Side-chain replacements in a minibinder against a MIP18 family-like protein

The target was a bacterial MIP18 family-like domain-containing protein.

Target sequence: MKNLPDEKDIIEILKSVKDPETSFSVYELGIVKHIDYIPEERKLLIHVDFKKRLPSCAACVTIAWVVQKGILDALAKEFMKYPGIEVVETREAPN

Starting binder sequence: NPRTYTRRELEMILYEFFAAYVREELGREVDDLSAEEEFDTLREMERRYPAFFDEYMRLVEAAN

Backbone model:
């Protein structure tokens, strides 16, 4: 097992995680904008674009949040298989 | 206490917790929040109550 994923490994992870509502992968949906690695913390920082995809229905936002959290948890699980990654954090990318 | 929750029950559980948080901590009603405010509020709740959300997501996974 490599210490850190390379670009091909990252793409395969993004393709492996699906949005359960659409069945499209995270890769196809373009949800991940970029990824930073902080070696001092062994932390992967994933910048995501979920706010542009919020439903207009206010009652639907909690449902959308749960789906998005599930996607992020699945991404973290895949990335944390690499020995060099101890922490995965996500942030909304700035517009 | 049910041994499992349906997806509908889990959605209601989170919504009720969220609505209570908005009323009690923010002094507002959910209907008065924009979608972005709701999303940001849920992110703050997750940060403040990580044990609840960890267990909640485990239950969501089990219901799928």

All structures and binding effects described here were computed, not measured.

Trial 1. The replacements E11Y, E46Y and M57D together were disfavored by the calculation relative to the starting design. Originally, binder Glu11 lay against target Ile63, binder Glu46 touched target Trp65 and formed a salt bridge with Lys69, and binder Met57 rested on target Val66 and Lys69. The variant could not be placed reliably on the target, so no single replacement could be blamed. The starting design was kept.

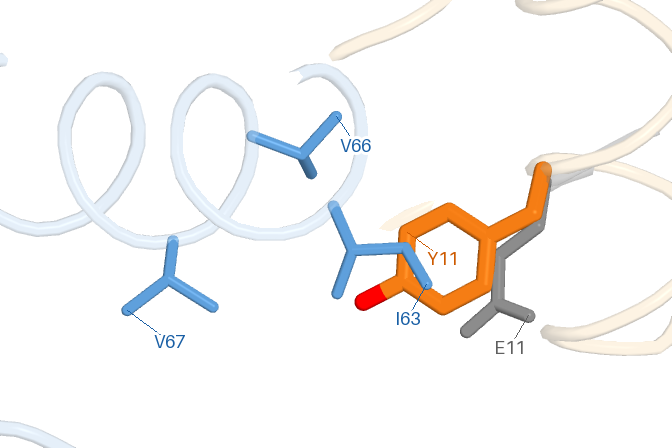
E11Y, overlaid on the earlier pose, with the old side chain in gray, the new one in orange and target Ile63, Val66 and Val67 in blue. Each close-up shows one of several predicted models, with close polar atoms joined by dashes; the description keeps to bonds found in a majority of the models.

Trial 2. L14W, on the binder's first helix, was expected to hurt binding. Leu14 had nestled against Thr62 and Trp65 on a target helix, whereas the tryptophan variant had no dependable binding arrangement. The much larger ring may have been hard to accommodate there, and it was not carried forward.

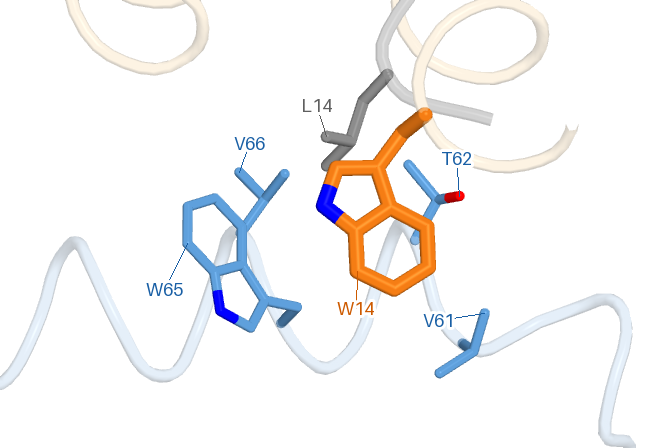
L14W beside target Val61, Thr62, Trp65 and Val66.

Trial 3. L14M, at the same binder position, was also disfavored by the calculation. Leucine's contacts with target Thr62 and Trp65 again gave way to an uncertain pose. Methionine is hydrophobic and close to leucine in size, so bulk alone could not explain both results. A preference for leucine's compact, branched shape would fit them better.

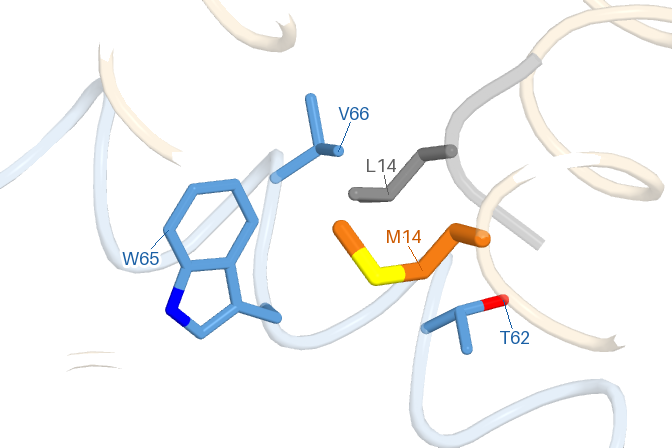
L14M with target Thr62, Trp65 and Val66.

Trial 4. Pairing L14M with Y56D was expected to hurt, and the starting design remained the best design so far. Tyr56, on the binder's third helix, had covered target Val66, a nonpolar side chain that generally makes a poor partner for aspartate. However, the variant's placement was unreliable and L14M had already been disfavored alone, so the effect of Y56D stayed unknown.

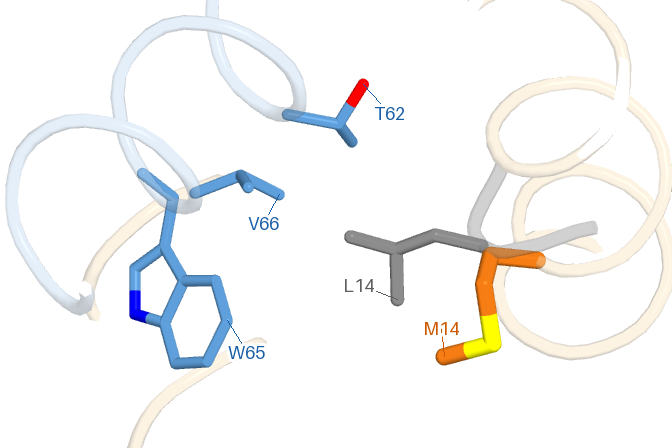
L14M, superimposed on the earlier pose, near target Thr62, Trp65 and Val66.

Trial 5. E36D and E46Q, both on the binder's second helix, were disfavored as a pair. Glu36 had leaned on target Lys51, and Glu46 had met target Trp65 and Lys69. Aspartate keeps the charge but shortens the reach, while glutamine keeps the reach but cannot form a salt bridge. Either change might have mattered, but there was no trustworthy model of the complex to consult. Neither was kept.

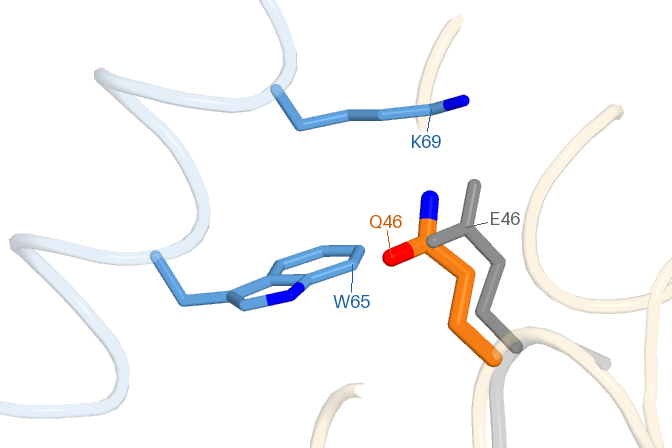
E46Q, laid onto the earlier pose, with target Trp65 and Lys69.

Trial 6. E11Y on its own was favored by the calculation and gave the new best design so far. Where glutamate had touched only target Ile63, tyrosine reached both Ile63 and Val66, and its aromatic ring plausibly suited this hydrophobic patch better. Elsewhere, binder Glu38 gained hydrogen bonds to target Thr62, binder Phe18 and Leu42 lost contact with that threonine, and binder Phe39 left target Glu92. The result suggested that the difficulty in trial 1 involved E46Y, M57D or both.

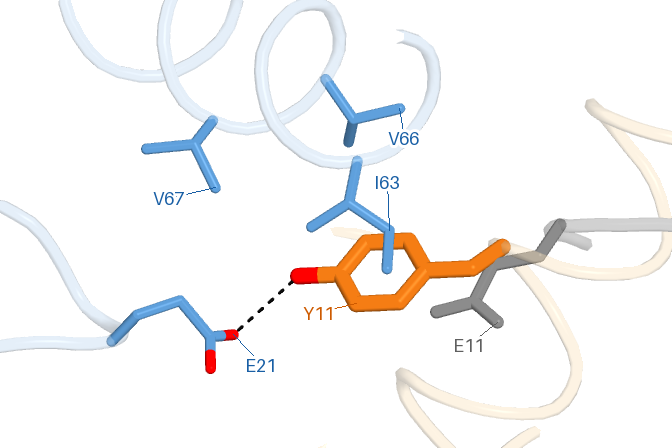
E11Y among target Glu21, Ile63, Val66 and Val67.

Trial 7. E38S and F39W, added to the Tyr11 design, were expected to help, and both were carried forward. Binder Ser38 still touched target Val61 but gave up glutamate's contact with Ala58 and its hydrogen bonds to Thr62. Binder Trp39 retained phenylalanine's target partners, Phe50, Lys51, Leu54, Val61, Trp65 and Gln68, and added Ala64 and a hydrogen bond to Glu92. Meanwhile, binder Phe18 and Leu42 returned to target Thr62, and binder Leu14 and Phe53 lost target Trp65. The broader ring may have contributed, as may the removal of a charge beside target Val61, but the two were not tested separately.

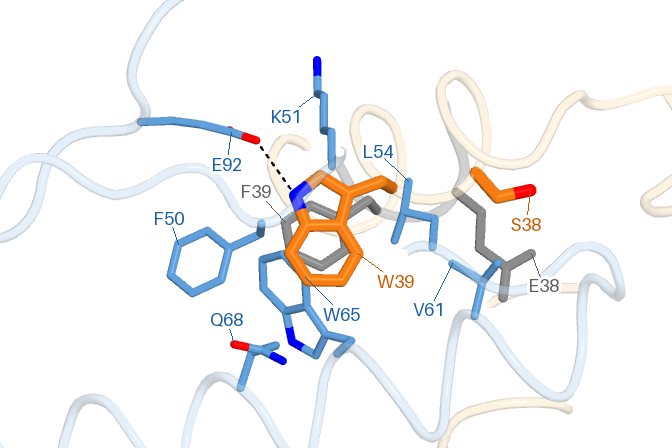
F39W and E38S with target Phe50, Lys51, Leu54, Val61, Trp65, Gln68 and Glu92.

Trial 8. W39F with R43D was favored by the calculation, and this variant became the best design so far. The restored binder Phe39 held target Lys51, Leu54, Val61, Trp65 and Gln68, without tryptophan's links to Phe50, Ala64 and Glu92. Binder Arg43 had lain against target Trp65 and formed a salt bridge with Glu92, whereas Asp43 hydrogen-bonded to Trp65, whose ring NH is a natural donor to a carboxylate. Binder Leu14 and Phe53 also regained that tryptophan, although Leu14 lost target Thr62. Fuller engagement of target Trp65 may have outweighed the losses.

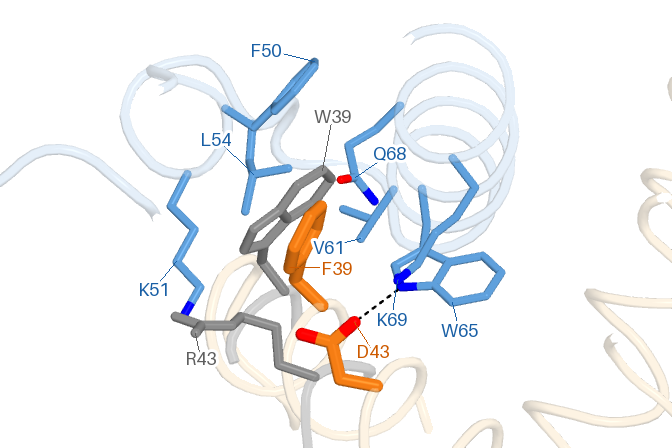
W39F and R43D with target Phe50, Lys51, Leu54, Val61, Trp65, Gln68 and Lys69.

Trial 9. The combination of Y15T and E46T was expected to hurt and was set aside. Binder Tyr15 had covered target Ala58 and Ala59, while Thr15 made a hydrogen bond to target Thr62 instead. Binder Thr46 stayed against target Trp65 but lacked the salt bridge to Lys69, and binder Met57 slipped off target Val66. The new hydrogen bond apparently did not repay the lost packing and charge pairing.

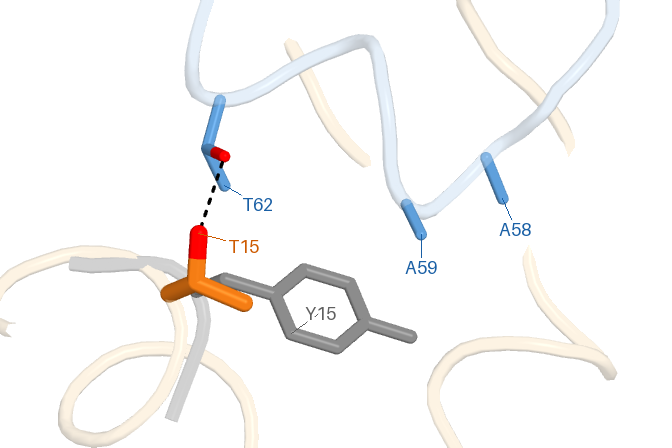
Y15T near target Ala58, Ala59 and Thr62.

Trial 10. When E36K and F53T were made together, the calculation disfavored them. Binder Glu36 had rested against target Lys51, but Lys36 only grazed target Leu54. Binder Thr53 still touched target Trp65, as phenylalanine had. Positive charge near the target's lysine and the loss of an aromatic partner for its tryptophan were both plausible costs. Neither replacement was retained.

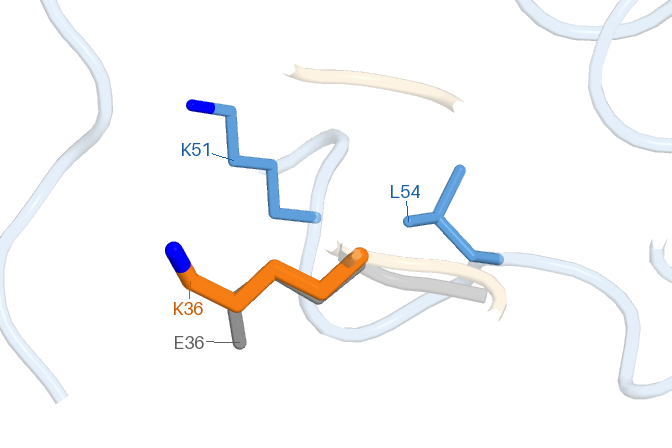
E36K beside target Lys51 and Leu54.

Trial 11. E36Y alone was strongly disfavored by the calculation. The binder glutamate that had met target Lys51 was gone, and the variant had no reliably predicted position on the target. This single replacement showed that binder position 36 was sensitive. Since the variants carrying aspartate or lysine there had also fared worse, glutamate's combination of length and negative charge may have been what suited the site.

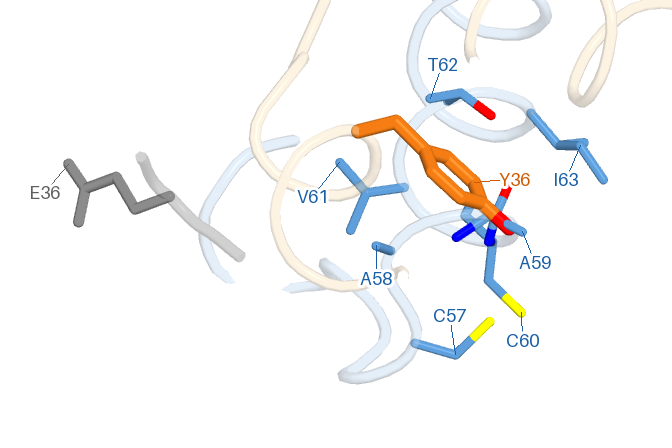
E36Y, overlaid on the earlier pose, with target Cys57, Ala58, Ala59, Cys60, Val61, Thr62 and Ile63.

Trial 12. A35V with M57Y was expected to hurt considerably. Binder Val35 met target Pro55, where alanine had met Leu54. Binder Tyr57 merely brushed target Trp65 and Lys69, where methionine had sat against Val66 and Lys69. Despite some new packing elsewhere, binder Glu36, Phe39 and Asp40 all lost their hold on target Lys51, including the Asp40 salt bridge. One or both larger side chains may have shifted the binder's second helix. The trial 8 design stayed in place.

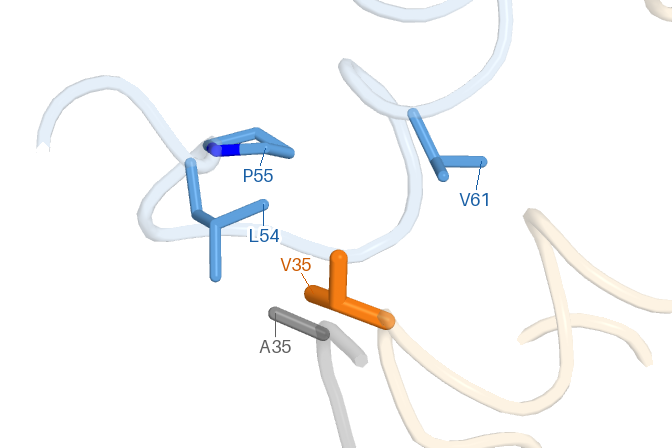
A35V with target Leu54, Pro55 and Val61.

Trial 13. S38L, F39R and E46L were heavily disfavored as a group. Beforehand, binder Ser38 touched target Val61, binder Phe39 occupied the largely nonpolar site around target Leu54, Val61 and Trp65, and binder Glu46 paired with target Lys69. No credible pose emerged for the variant. Putting a charge in the phenylalanine's site and removing the salt bridge were both reasonable suspects, though neither was isolated.

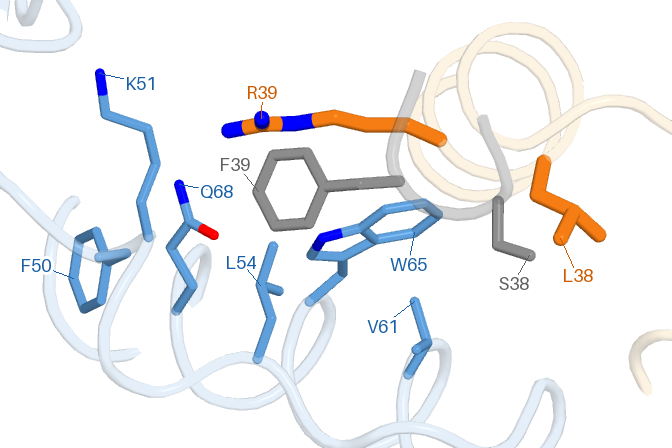
F39R and S38L with target Phe50, Lys51, Leu54, Val61, Trp65 and Gln68.

Trial 14. Y11A and F39D together were expected to hurt greatly. In the best design so far, binder Tyr11 spanned target Ile63 and Val66 and also hydrogen-bonded to Glu21, whereas alanine scarcely reached Ile63. Binder Asp39 kept only target Leu54 from phenylalanine's broad set of neighbors. Binder Arg7 also lost target Pro20, and binder Leu14 lost target Trp65. Stripping aromatic packing from two separate patches probably accounted for the size of the effect.

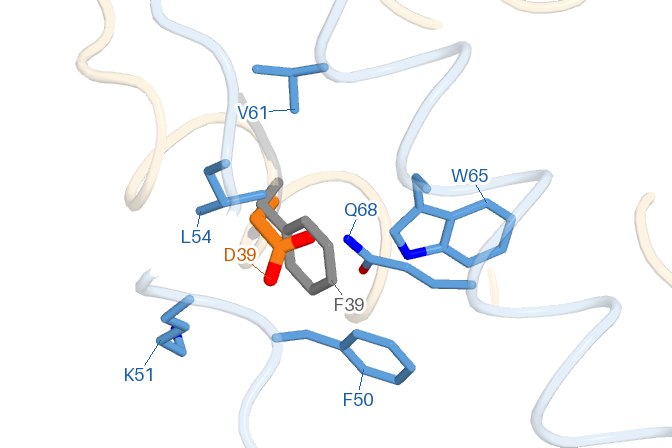
F39D among target Phe50, Lys51, Leu54, Val61, Trp65 and Gln68.

Trial 15. With Y15V, F39Q and L42I, the design was strongly disfavored by the calculation. Binder Val15 touched target Thr62 in place of Ala58 and Ala59, while binder Ile42 preserved leucine's contacts with target Thr62 and Trp65. Binder Gln39 kept target Leu54 and hydrogen-bonded to Gln68, but let go of Lys51, Val61 and Trp65. Binder Glu36 and Asp40 lost target Lys51 as well. A polar side chain again seemed a poor substitute for the ring at position 39, although the accompanying replacements may have shared the cost.

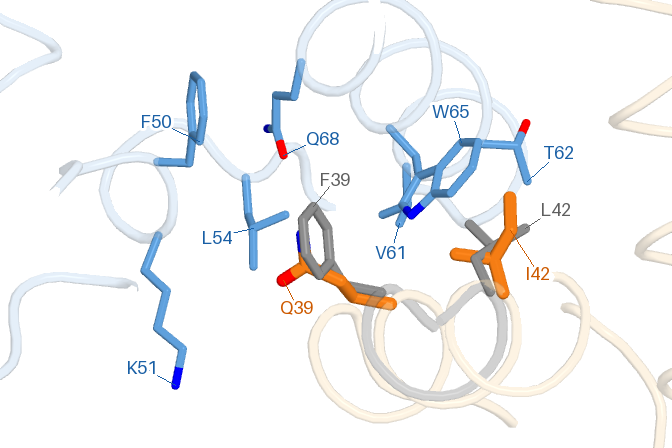
F39Q and L42I with target Phe50, Lys51, Leu54, Val61, Thr62, Trp65 and Gln68.

Trial 16. F18N, S38L and M57L, made on the trial 8 design, were expected to help, and all were kept. Binder Leu38 reached target Ala58 as well as Val61, which serine had already touched. The other two positions lost contact: binder Asn18 only skimmed target Thr62, where phenylalanine had packed, and binder Leu57 kept target Lys69 but not Val66. Binder Leu14 and Tyr15 closed onto target Thr62 as binder Leu42 left it. Better nonpolar coverage by Leu38 was a plausible explanation, but the credit belonged to the set. Leucine's presence here also suggested that S38L had not been the main problem in trial 13.

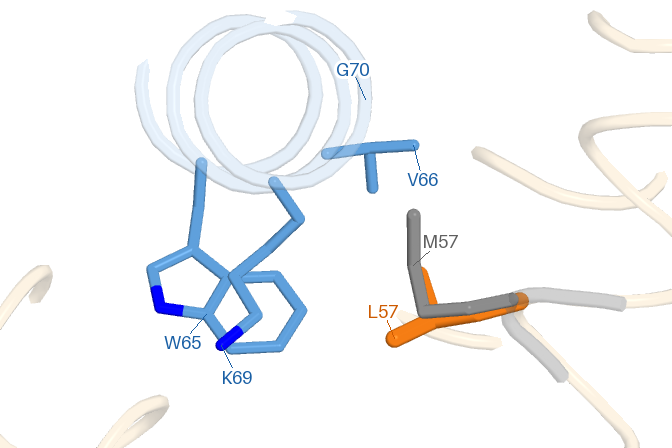
M57L near target Trp65, Val66, Lys69 and Gly70.

The trial 16 design was the best overall. The calculation favored it by a wide margin over the start, from which it differed by E11Y, F18N, E38L, R43D and M57L, and its interface was predicted with confidence.

Final binder sequence: NPRTYTRRELYMILYEFNAAYVREELGREVDDLSAEELFDTLDEMERRYPAFFDEYLRLVEAAN

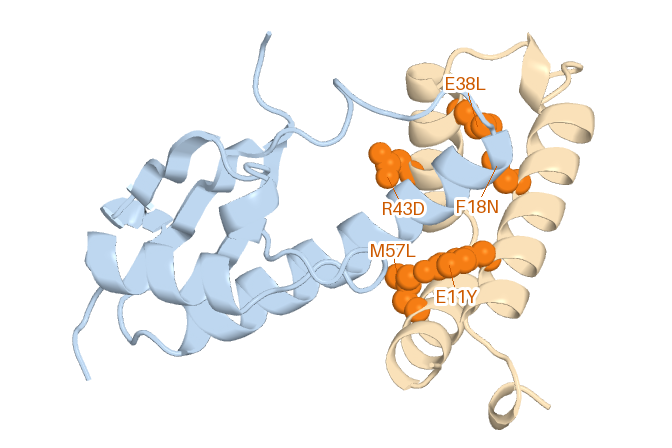
The whole final complex, with the target in pale blue, the binder in pale orange and the side chains that differ from the start as orange spheres.

Taken together, the predictions favored a binder that covered the target's helical surface from Ala58 to Lys69 with well-fitted nonpolar side chains. The clearest single gain was tyrosine at binder position 11, over target Ile63 and Val66. At binder position 14, against target Thr62 and Trp65, leucine was preferred to both methionine and tryptophan. Every favored design had an aromatic ring at binder position 39, either phenylalanine or tryptophan, among target Lys51, Leu54, Val61, Trp65 and Gln68. In the final model, binder Tyr15 and Leu38 covered the area around target Ala58, binder Leu42 and Phe53 met target Trp65, and binder Tyr56 and Val60 met target Val66.

Around this core, the predictions favored acidic binder residues: Glu36 and Asp40 beside target Lys51, Asp43 hydrogen-bonded to target Trp65, and Glu46 paired with target Lys69. They argued against replacing binder Leu14 or Glu36. With less certainty, because these replacements came in groups, they also argued against a charged or polar side chain at binder position 39, the loss of the acid at 46, a larger residue at 35, and small side chains in place of the rings at 11, 15 and 53.